# A nanobody against a helical face of a Caulobacteraceae response regulator

## The target surface

The binder covered two helices and their adjoining loops on a response regulator from Caulobacteraceae. All structures and binding outcomes described here were computed rather than measured.

Target sequence: MNSRGRVLIAEDQALIAALIEATLDEEGYLVTTVHSGADAIAALGGSAPPFDVLVTDIRMEPGPDGWTVATAAREARPEIAVVYMTGDSMAAWRARGVAGSVLLAKPFVPEQVLAAIAGLLEGRADP

Starting nanobody: QVQLQESGGGLVQAGGSLRLSCAASGNISSLIAVGWYRQAPGKEREFVAAIFRRGLRIYADSVKGRFTISRDNAKNTVYLQMNSLKPEDTAVYYCASNGLEYWGQGTQVTVSS

Here is the predicted structure of the unmutated complex.
């Protein structure tokens, strides 16, 4: 059975990252987890099969933030689904979020991440 | 599949310039992106700059305005032009395109005050 898709998780808080990774892995996604924007950029640049989904924290210190990582993801694959995670970046998301992205406010439960991903992938048009 | 090799490092005084090269063993345009990263002793690897196949260039805030990344597809090479160097730019510099585990030996840049 093929995976439900390839997901890149960029989250510098290891406990949060592990929870999201475990949840998505149990649901049949192939997950790559990084803990910095630098490592996210590296992963995006080298993927032979591209990622289908980016799940990124907005604030990652030091290094590239989630805004930069999402821009890079869309350069690597224009149709990549993007989910941002934030403590308080609502206004910035309206200004800087990539088109068609979803914002999840912390705290969230794993089902919200799954639902966001499923909604974005289900809505994907294939021309 | 494409192998990347760094060169061009050295010792330079603060305020000076260096150009690093990242030579590819295959068709560099087959890579989605090529990035420069650096690591100083005792510190985690830091993003410096990246150039994407479709043309986007990204720079770390600490190097914006001083460093320029470029690509010459005919020479299968990505360059990092580093101007106005500071002692805090001292590090081993790596170029990479294919994930988190395949870092070469890098090229040492040492900036003296």
């Amino acid at each position: 059975m093929n995976s439900r898709g390839r997901v890149l998780i960029a989250e510098d808080q290891a406990l949060i990252a592990a929870l999201i990774e475990a949840t998505l892995d149990e649901e049949g996604y192939l997950v790559t987890t990084v803990h910095s924007g630098a490592d996210a950029i590296a992963a995006l640049g080298g993927s032979a099969p591209p990622f289908d989904v980016l799940v990124t924290d907005i604030r990652m210190e030091p290094g590239p933030d989630g805004w930069t990582v999402a821009t890079a993801a869309r350069e690597a694959r224009p149709e990549i689904a993007v989910v941002y995670m934030t403590g308080d970046s609502m206004a910035a998301w309206r200004a800087r979020g990539v088109a068609g992205s979803v914002l999840l406010a912390k705290p969230f439960v794993p089902e919200q991440v799954l639902a966001a991903i499923a909604g974005l992938l289900e809505g994907r048009a294939d021309p | 599949q494409v192998q990347l090799q760094e060169s061009g490092g050295g010792l330079v005084q603060a305020g000076g310039s260096l150009r690093l090269s990242c030579a590819a063993s295959g068709n560099i345009s087959s890579l989605i992106a090529v990035g420069w990263y650096r690591q100083a002793p005792g510190k985690e690897r830091e993003f410096v700059a990246a150039i994407f196949r479709r043309g986007l260039r990204i720079y770390a805030d600490s190097v914006k305005g001083r460093f320029t990344i470029s690509r010459d597809n005919a020479k299968n090479t990505v360059y990092l032009q580093m101007n106005s160097l500071k002692p805090e730019d001292t590090a081993v510099y790596y170029c990479a395109s294919n994930g988190l585990e395949y870092w070469g030996q890098g090229t040492q840049v040492t900036v003296s005050s």

Residues are numbered sequentially along each chain, without an antibody numbering scheme. On the target, the first helix presented Ala38, Asp39, Ile41, Ala42 and Gly45, then led into a loop containing Gly46 and Ser47. The second presented Thr68, Thr71, Ala72, Glu75 and Ala76, with Pro78 just beyond. The binder's CDR2 lay along the second helix, while CDR1, CDR3 and framework residues Tyr37 and Phe47 met the first.

## The three binding loops

In trial 1, introducing S97E into CDR3 decreased the predicted affinity. Binder Ser97 had formed a backbone hydrogen bond with target Gly46, whereas glutamate only rested against it. Binder Tyr37 also lost its hydrogen bond to target Ala42, and added packing in CDR2 apparently did not compensate. The starting design was kept.

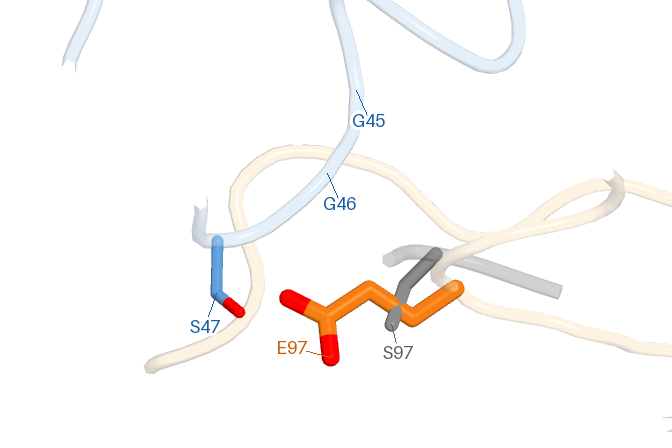
S97E near target Gly45, Gly46 and Ser47, with the old side chain gray, the new one orange and the target's residues blue. In every panel, a dashed line is a polar contact in that particular model; the text goes by what most predictions agree on, which may be fewer bonds.

In trial 2, the CDR2 variant R54N lost heavily to the starting design on predicted affinity and was discarded. Binder Arg54 had packed against target Pro78, but the variant could not be placed reliably on the target. Asparagine may lack the reach, or the positive charge near target Glu75, that this position needs.

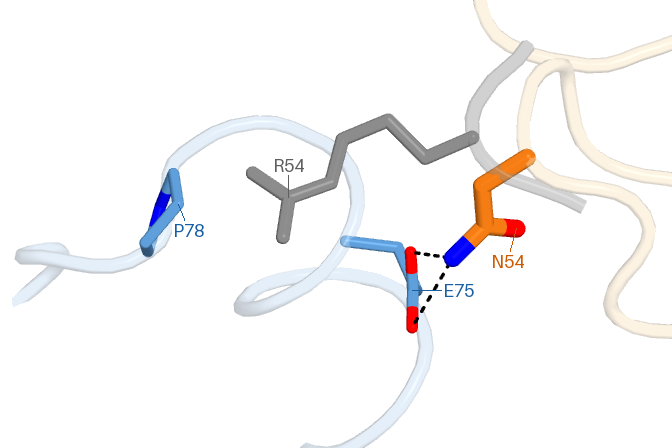
R54N beside target Glu75 and Pro78.

Trial 3 combined I32S and A33Y in CDR1 with F52Y in CDR2, and the modelled interaction was roughly preserved. Binder Ser32 gave up isoleucine's contact with target Ala76 but hydrogen-bonded to the Gly45 backbone. Binder Tyr33 exchanged a backbone bond to Gly45 for packing along the first helix, and Tyr52 kept the ring's contacts while bonding to the target Ile41 backbone. Binder Tyr37 lost its contacts, so gains and losses may have cancelled. None of the three was retained.

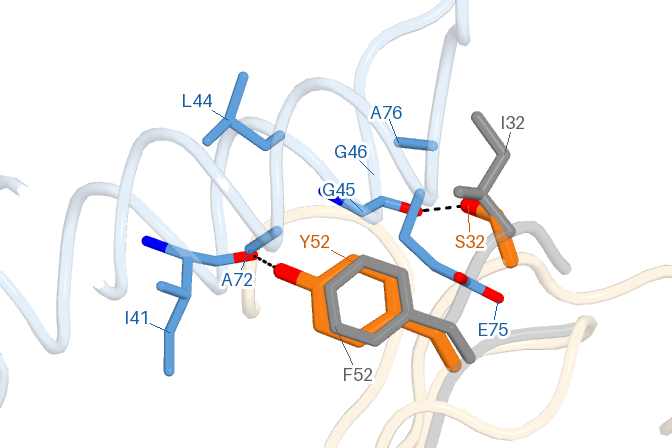
F52Y and I32S among target Ile41, Gly45, Ala72, Glu75 and Ala76.

## CDR3 and its neighbours

In trial 4, G99K probably made no real difference to predicted affinity and was not adopted. Binder Gly99 had only grazed target Ala42, and lysine made no lasting contact, so there seemed little to gain or lose.

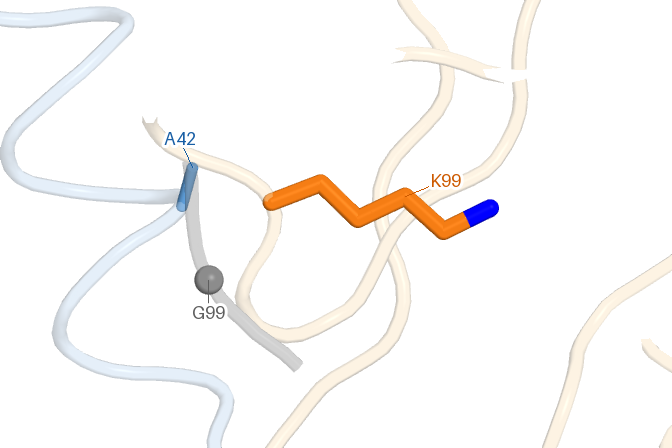
G99K near target Ala42.

In trial 5, predicted binding after I58S and G99F was much weaker, and both were dropped. No dependable complex emerged. Binder Ile58 in CDR2 had packed on target Thr68 and Ala72, a contact that small, polar serine would struggle to keep. The tolerance of lysine at position 99 made Ile58 the likelier cause, although the phenylalanine could not be excluded.

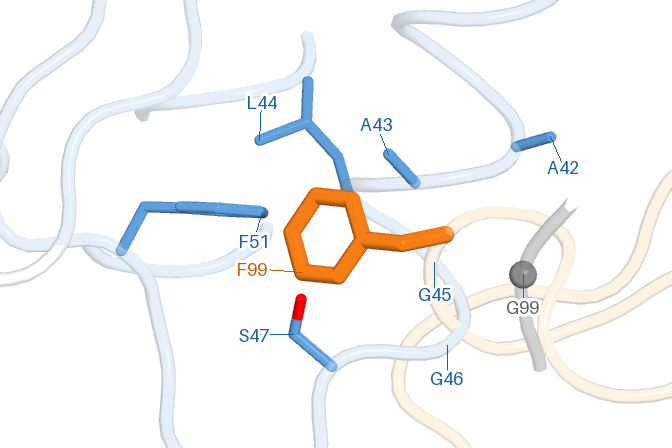
G99F, laid onto the earlier design's pose, near target Ala42 through Ser47.

In trial 6, introducing L100A lowered the predicted affinity, and leucine stayed. Binder Leu100 had packed against target Asp39, while alanine held no consistent contact. Neighbouring Asn98 and Gly99 picked up contacts with target Gly46 and Ala42, but these apparently could not replace the larger side chain.

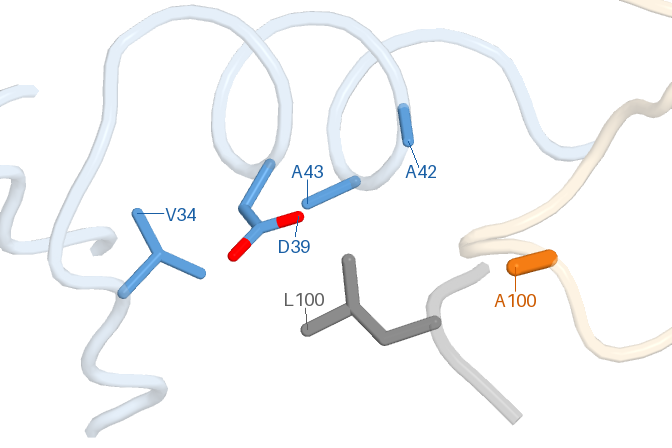
L100A near target Asp39, Ala42 and Ala43.

In trial 7, the variant carrying I32Y, R54D and G55V fell far behind the starting design on predicted affinity and was set aside. Its position on the target was uncertain. Binder Ile32 had packed on target Gly45 and Ala76, Arg54 had met Pro78, and Gly55 had brushed Glu75. An aspartate near Glu75 could be repelled, consistent with the earlier cost of removing Arg54, but the three effects were not separable.

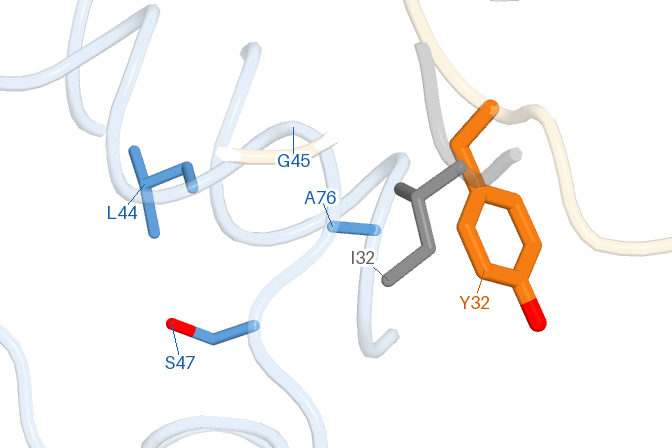
I32Y near target Leu44, Gly45, Ser47 and Ala76.

In trial 8, with A33W, S97T and G99Q, the modelled interaction was greatly weakened, and none was kept. Binder Ala33 and Ser97 had made backbone bonds to target Gly45 and Gly46, with Gly99 close to Ala42. The variant had no well-defined binding mode. Added bulk may have disturbed this close approach, although tyrosine had been accommodated at position 33 in trial 3.

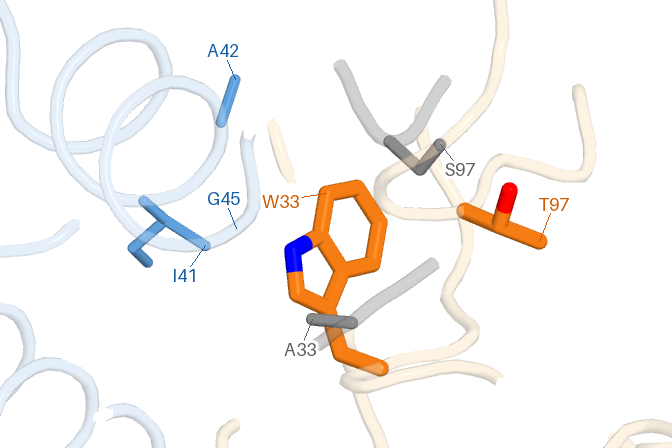
A33W and S97T near target Ile41, Ala42 and Gly45.

## CDR2 along the second helix

In trial 9, the predictions pointed to a large loss of affinity for F52Q, so phenylalanine remained. Binder Phe52 had lain against target Ala72 and Glu75, and the glutamine variant could not be positioned with confidence. Together with the tolerance of tyrosine, this suggested that a flat aromatic ring suited the patch better than a flexible polar chain.

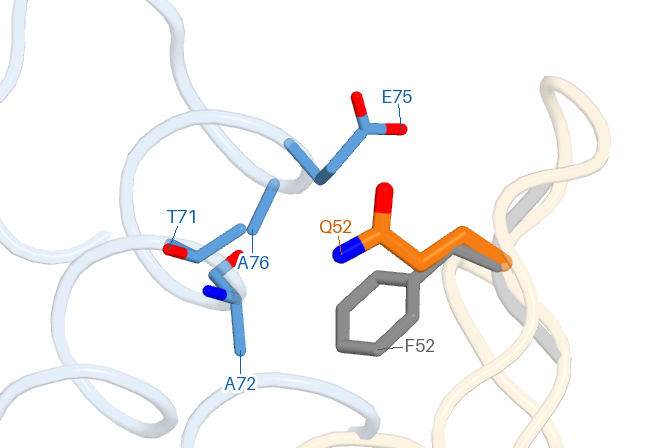
F52Q, laid onto the earlier design's pose, near target Thr71, Ala72, Glu75 and Ala76.

In trial 10, predicted binding after F52L and L56I was far weaker, and the pair was rejected. Binder Phe52 and Leu56 had together covered target Thr71, Ala72 and Glu75, but the variant yielded no reliable arrangement. Both replacements were hydrophobic, so shape probably mattered, whether through the missing ring or isoleucine's branching near the backbone.

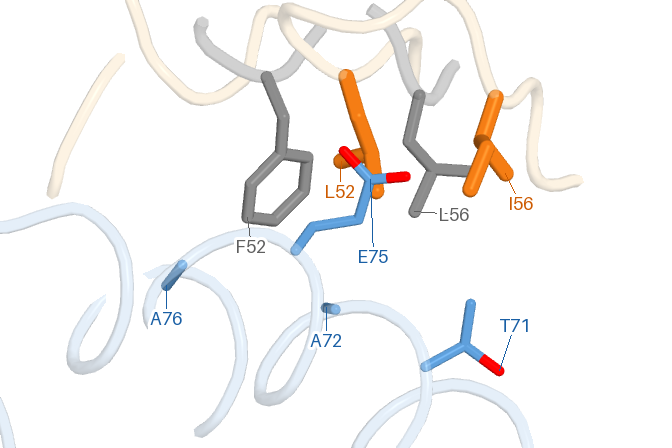
F52L and L56I near target Thr71, Ala72, Glu75 and Ala76.

In trial 11, introducing L56W, N98G and L100Y increased the predicted affinity, making this variant the best design so far. Binder Trp56 added target Ala72 to leucine's contacts with Thr71 and Glu75. Binder Gly98 formed a backbone bond with target Ala42, where asparagine had only skimmed Gly46, perhaps because glycine let CDR3 approach more closely. Binder Tyr100 gave up leucine's packing on Asp39 and only brushed Ala42, and Ser97 lost its backbone bond. No single substitution could be credited.

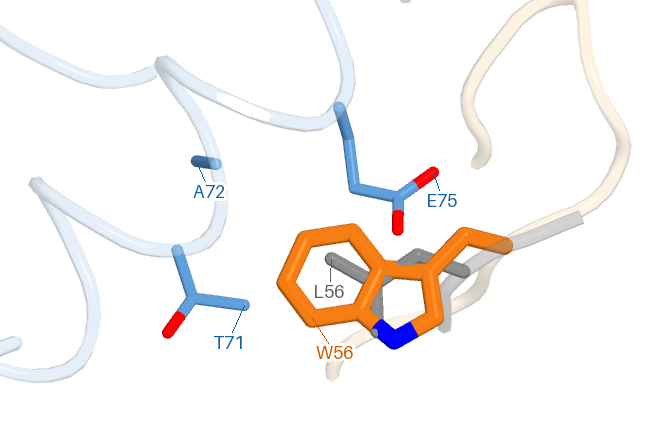
L56W against target Thr71, Ala72 and Glu75.

In trial 12, the variant with A50S, F52D and G98K lost by a wide margin on predicted affinity and was not carried forward. It could not be placed convincingly. Binder Ala50 had only lightly contacted target Ile41. Aspartate replaced the Phe52 ring with a negative charge near target Glu75, and lysine could have crowded the backbone bond from binder Gly98 to Ala42. Either was a plausible cause.

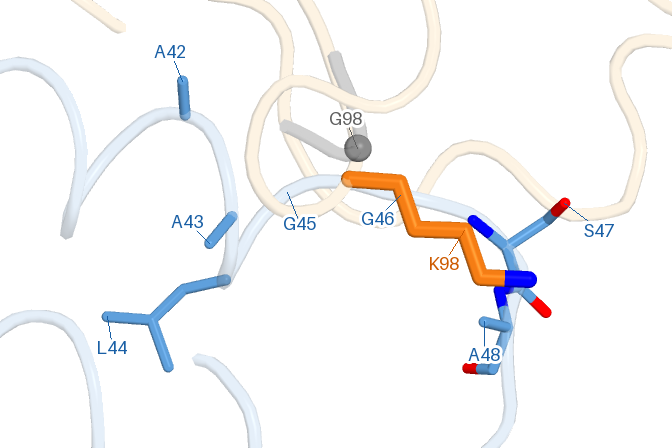
G98K, laid onto the earlier design's pose, near target Ala42 through Ala48.

In trial 13, with S30T, R54K and G99I, the modelled interaction was about the same, and the best design so far stood. Binder position 30 stayed marginal to target Ser47, and Ile99 merely brushed Ala42. Binder Arg54 had packed on Pro78 and bonded to the Glu75 backbone, whereas lysine touched both only lightly. Its tolerance suggested that length or positive charge mattered more than those exact contacts.

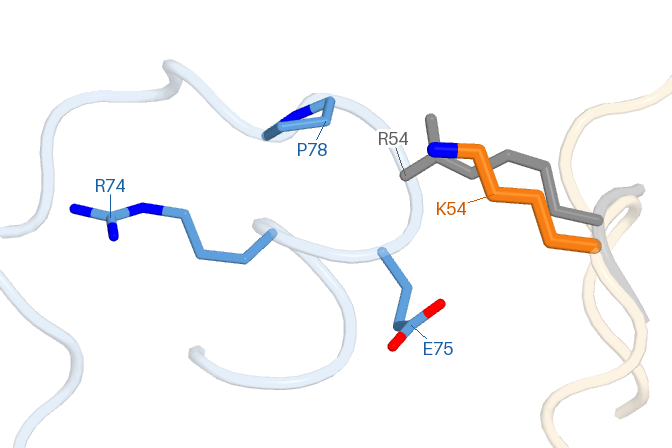
R54K near target Arg74, Glu75 and Pro78.

## Around the first helix and Glu75

In trial 14, I32L and G98N appeared to cost a great deal of predicted affinity, and neither was retained. Binder Ile32 had bonded to the target Gly45 backbone and packed on Gly45, Gly46 and Ala76, while Gly98 had bonded to Ala42. The variant gave no trustworthy complex, leaving open which of these sites was disturbed.

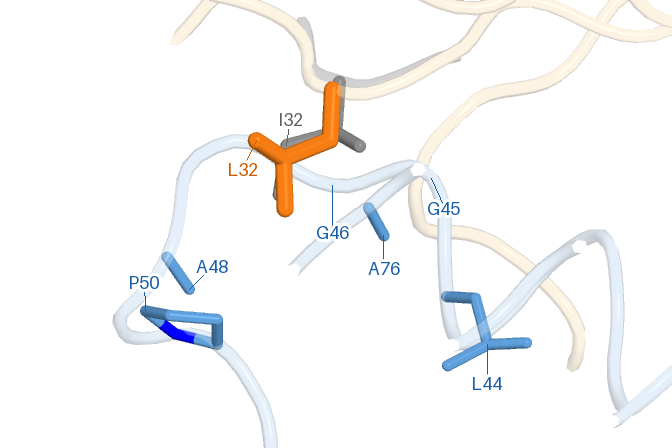
I32L near target Leu44, Gly45, Gly46 and Ala76.

In trial 15, predicted binding after L31F and A50T was stronger, and both entered the best design so far. Binder Phe31 made no persistent contact, where leucine had grazed target Gly45 and Ser47. Binder Thr50 packed on target Ile41, which alanine had scarcely reached. Binder Phe52 also gained Ile41, and Tyr100 bonded to target Asp39 and packed on Ala42, although Ile32 and Tyr37 lost hydrogen bonds. Better coverage of Ile41 was a plausible explanation, but threonine was not tested alone.

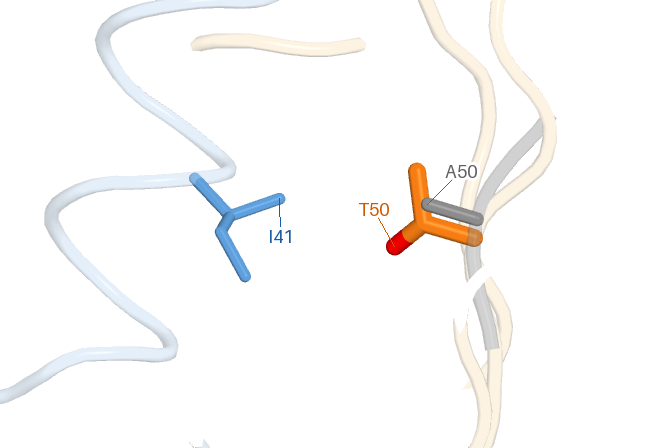
A50T against target Ile41.

In trial 16, introducing W56L greatly increased the predicted affinity, and the restored leucine was carried forward. Binder Leu56 covered target Thr71, Ala72 and Glu75 as tryptophan had, and the backbones of binder Gly55 and Leu56 now hydrogen-bonded to Glu75. The smaller side chain probably let CDR2 settle closer. This also hinted that the gain in trial 11 had come from CDR3, although the surrounding sequence had since changed.

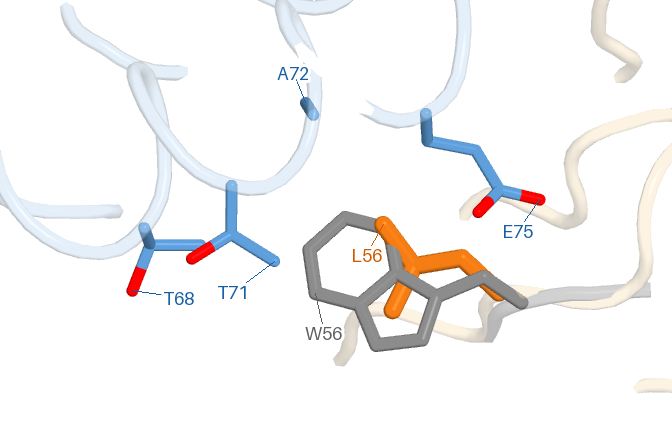
W56L against target Thr68, Thr71, Ala72 and Glu75.

## CDR3 at Asp39, Ala42 and Ser47

In trial 17, the variant with G98N, G99A and Y100L lost to the best design so far on predicted affinity and was dropped. Binder Asn98 hydrogen-bonded to target Ser47, which glycine had only brushed, but binder Glu101 lost its own bonds to that residue. Binder Ala99 lacked glycine's backbone bond to target Ala42, and Leu100 kept the Ala42 packing without tyrosine's bond to Asp39. The new bonds apparently did not offset these losses.

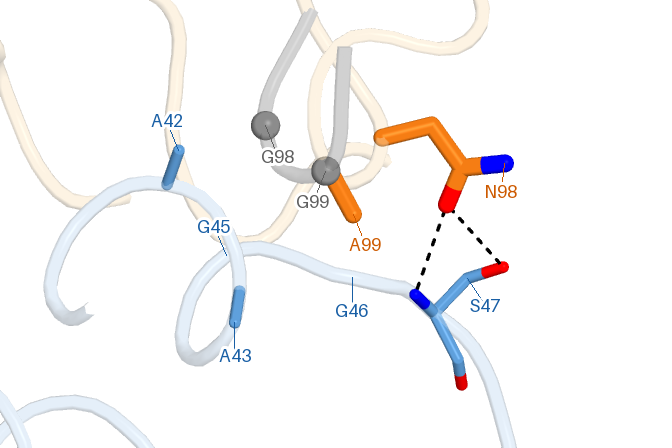
G99A and G98N near target Ala42, Gly45, Gly46 and Ser47.

In trial 18, the modelled interaction of the E101K variant was weakened, so glutamate was kept. Binder Glu101 had hydrogen-bonded to both the backbone and side chain of target Ser47. Lysine, which cannot accept hydrogen bonds as a carboxylate does, found no stable contact. Binder Gly99 also lost its bond to target Ala42, suggesting that Glu101 helped hold CDR3 in place.

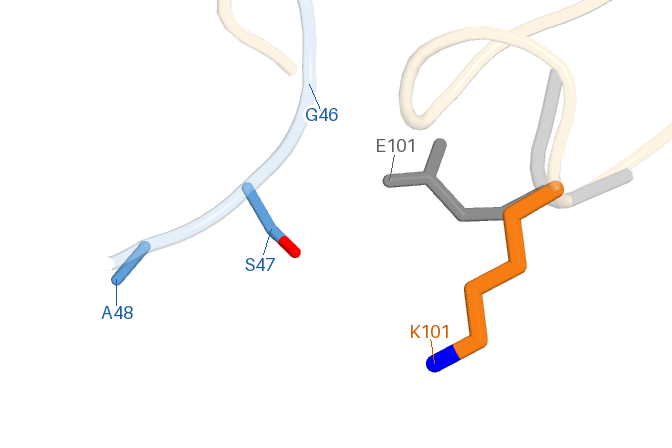
E101K near target Gly46, Ser47 and Ala48.

In trial 19, the predictions indicated a large loss of affinity for A33T with T50I, and neither was adopted. Binder Thr33 packed on target Gly45 more fully than alanine had, and Ile50 retained the Ile41 contact. However, binder Gly55 lost its bond to target Glu75, Leu56 left Ala72, and Glu101 lost its bond to the Ser47 backbone. Extra bulk at either site may have shifted the binder.

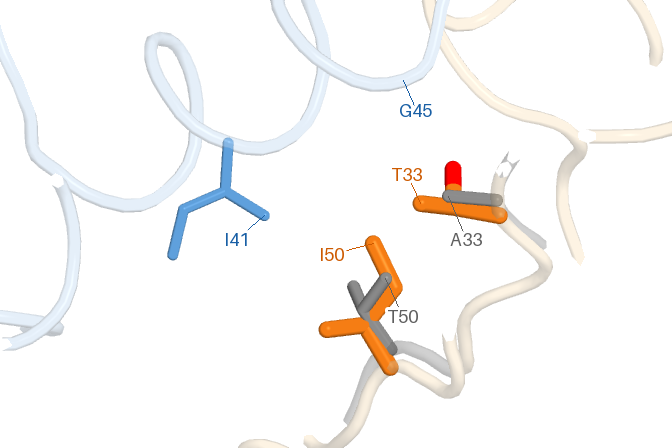
T50I and A33T near target Ile41 and Gly45.

## The overall interface

The best design overall came from trial 16 and carried L31F, A50T, N98G and L100Y relative to the start. Its predicted binding was far stronger than the starting design's, and its interface was modelled with confidence.

Final nanobody: QVQLQESGGGLVQAGGSLRLSCAASGNISSFIAVGWYRQAPGKEREFVATIFRRGLRIYADSVKGRFTISRDNAKNTVYLQMNSLKPEDTAVYYCASGGYEYWGQGTQVTVSS

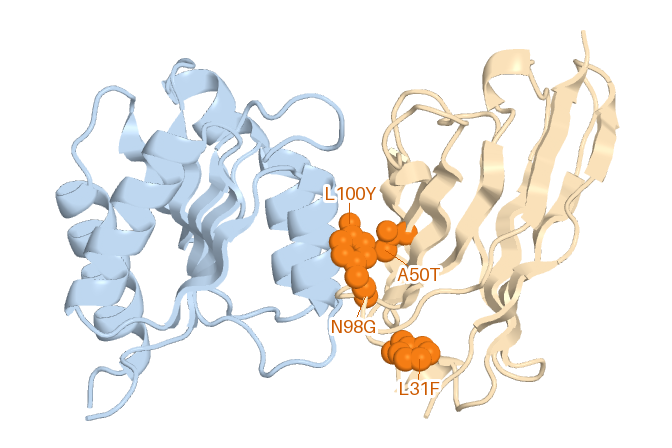
The final complex, with the target pale blue, the binder pale orange and the side chains that differ from the start as orange spheres.

The predictions favored a close-fitting, largely hydrophobic CDR2: an aromatic ring at binder position 52 over target Ile41, Ala72 and Glu75, leucine at 56 with the backbones of 55 and 56 bonding to Glu75, and a long, positive side chain at 54 near Pro78. Binder Thr50 and Ile58 covered Ile41, while Ile32 met Gly45 and framework Phe47 met Ala38 and Pro64, though none of these four was tested alone.

In CDR3, they favored glycines at 98 and 99 near target Ala42, a large side chain at 100, such as tyrosine bonding to Asp39, and a hydrogen-bond acceptor at 101 for Ser47. They argued against losing the ring at 52, short or acidic residues at 54, tryptophan at 56, glutamate at 97, alanine at 100, lysine at 101, and adding bulk at 33 and 50 together.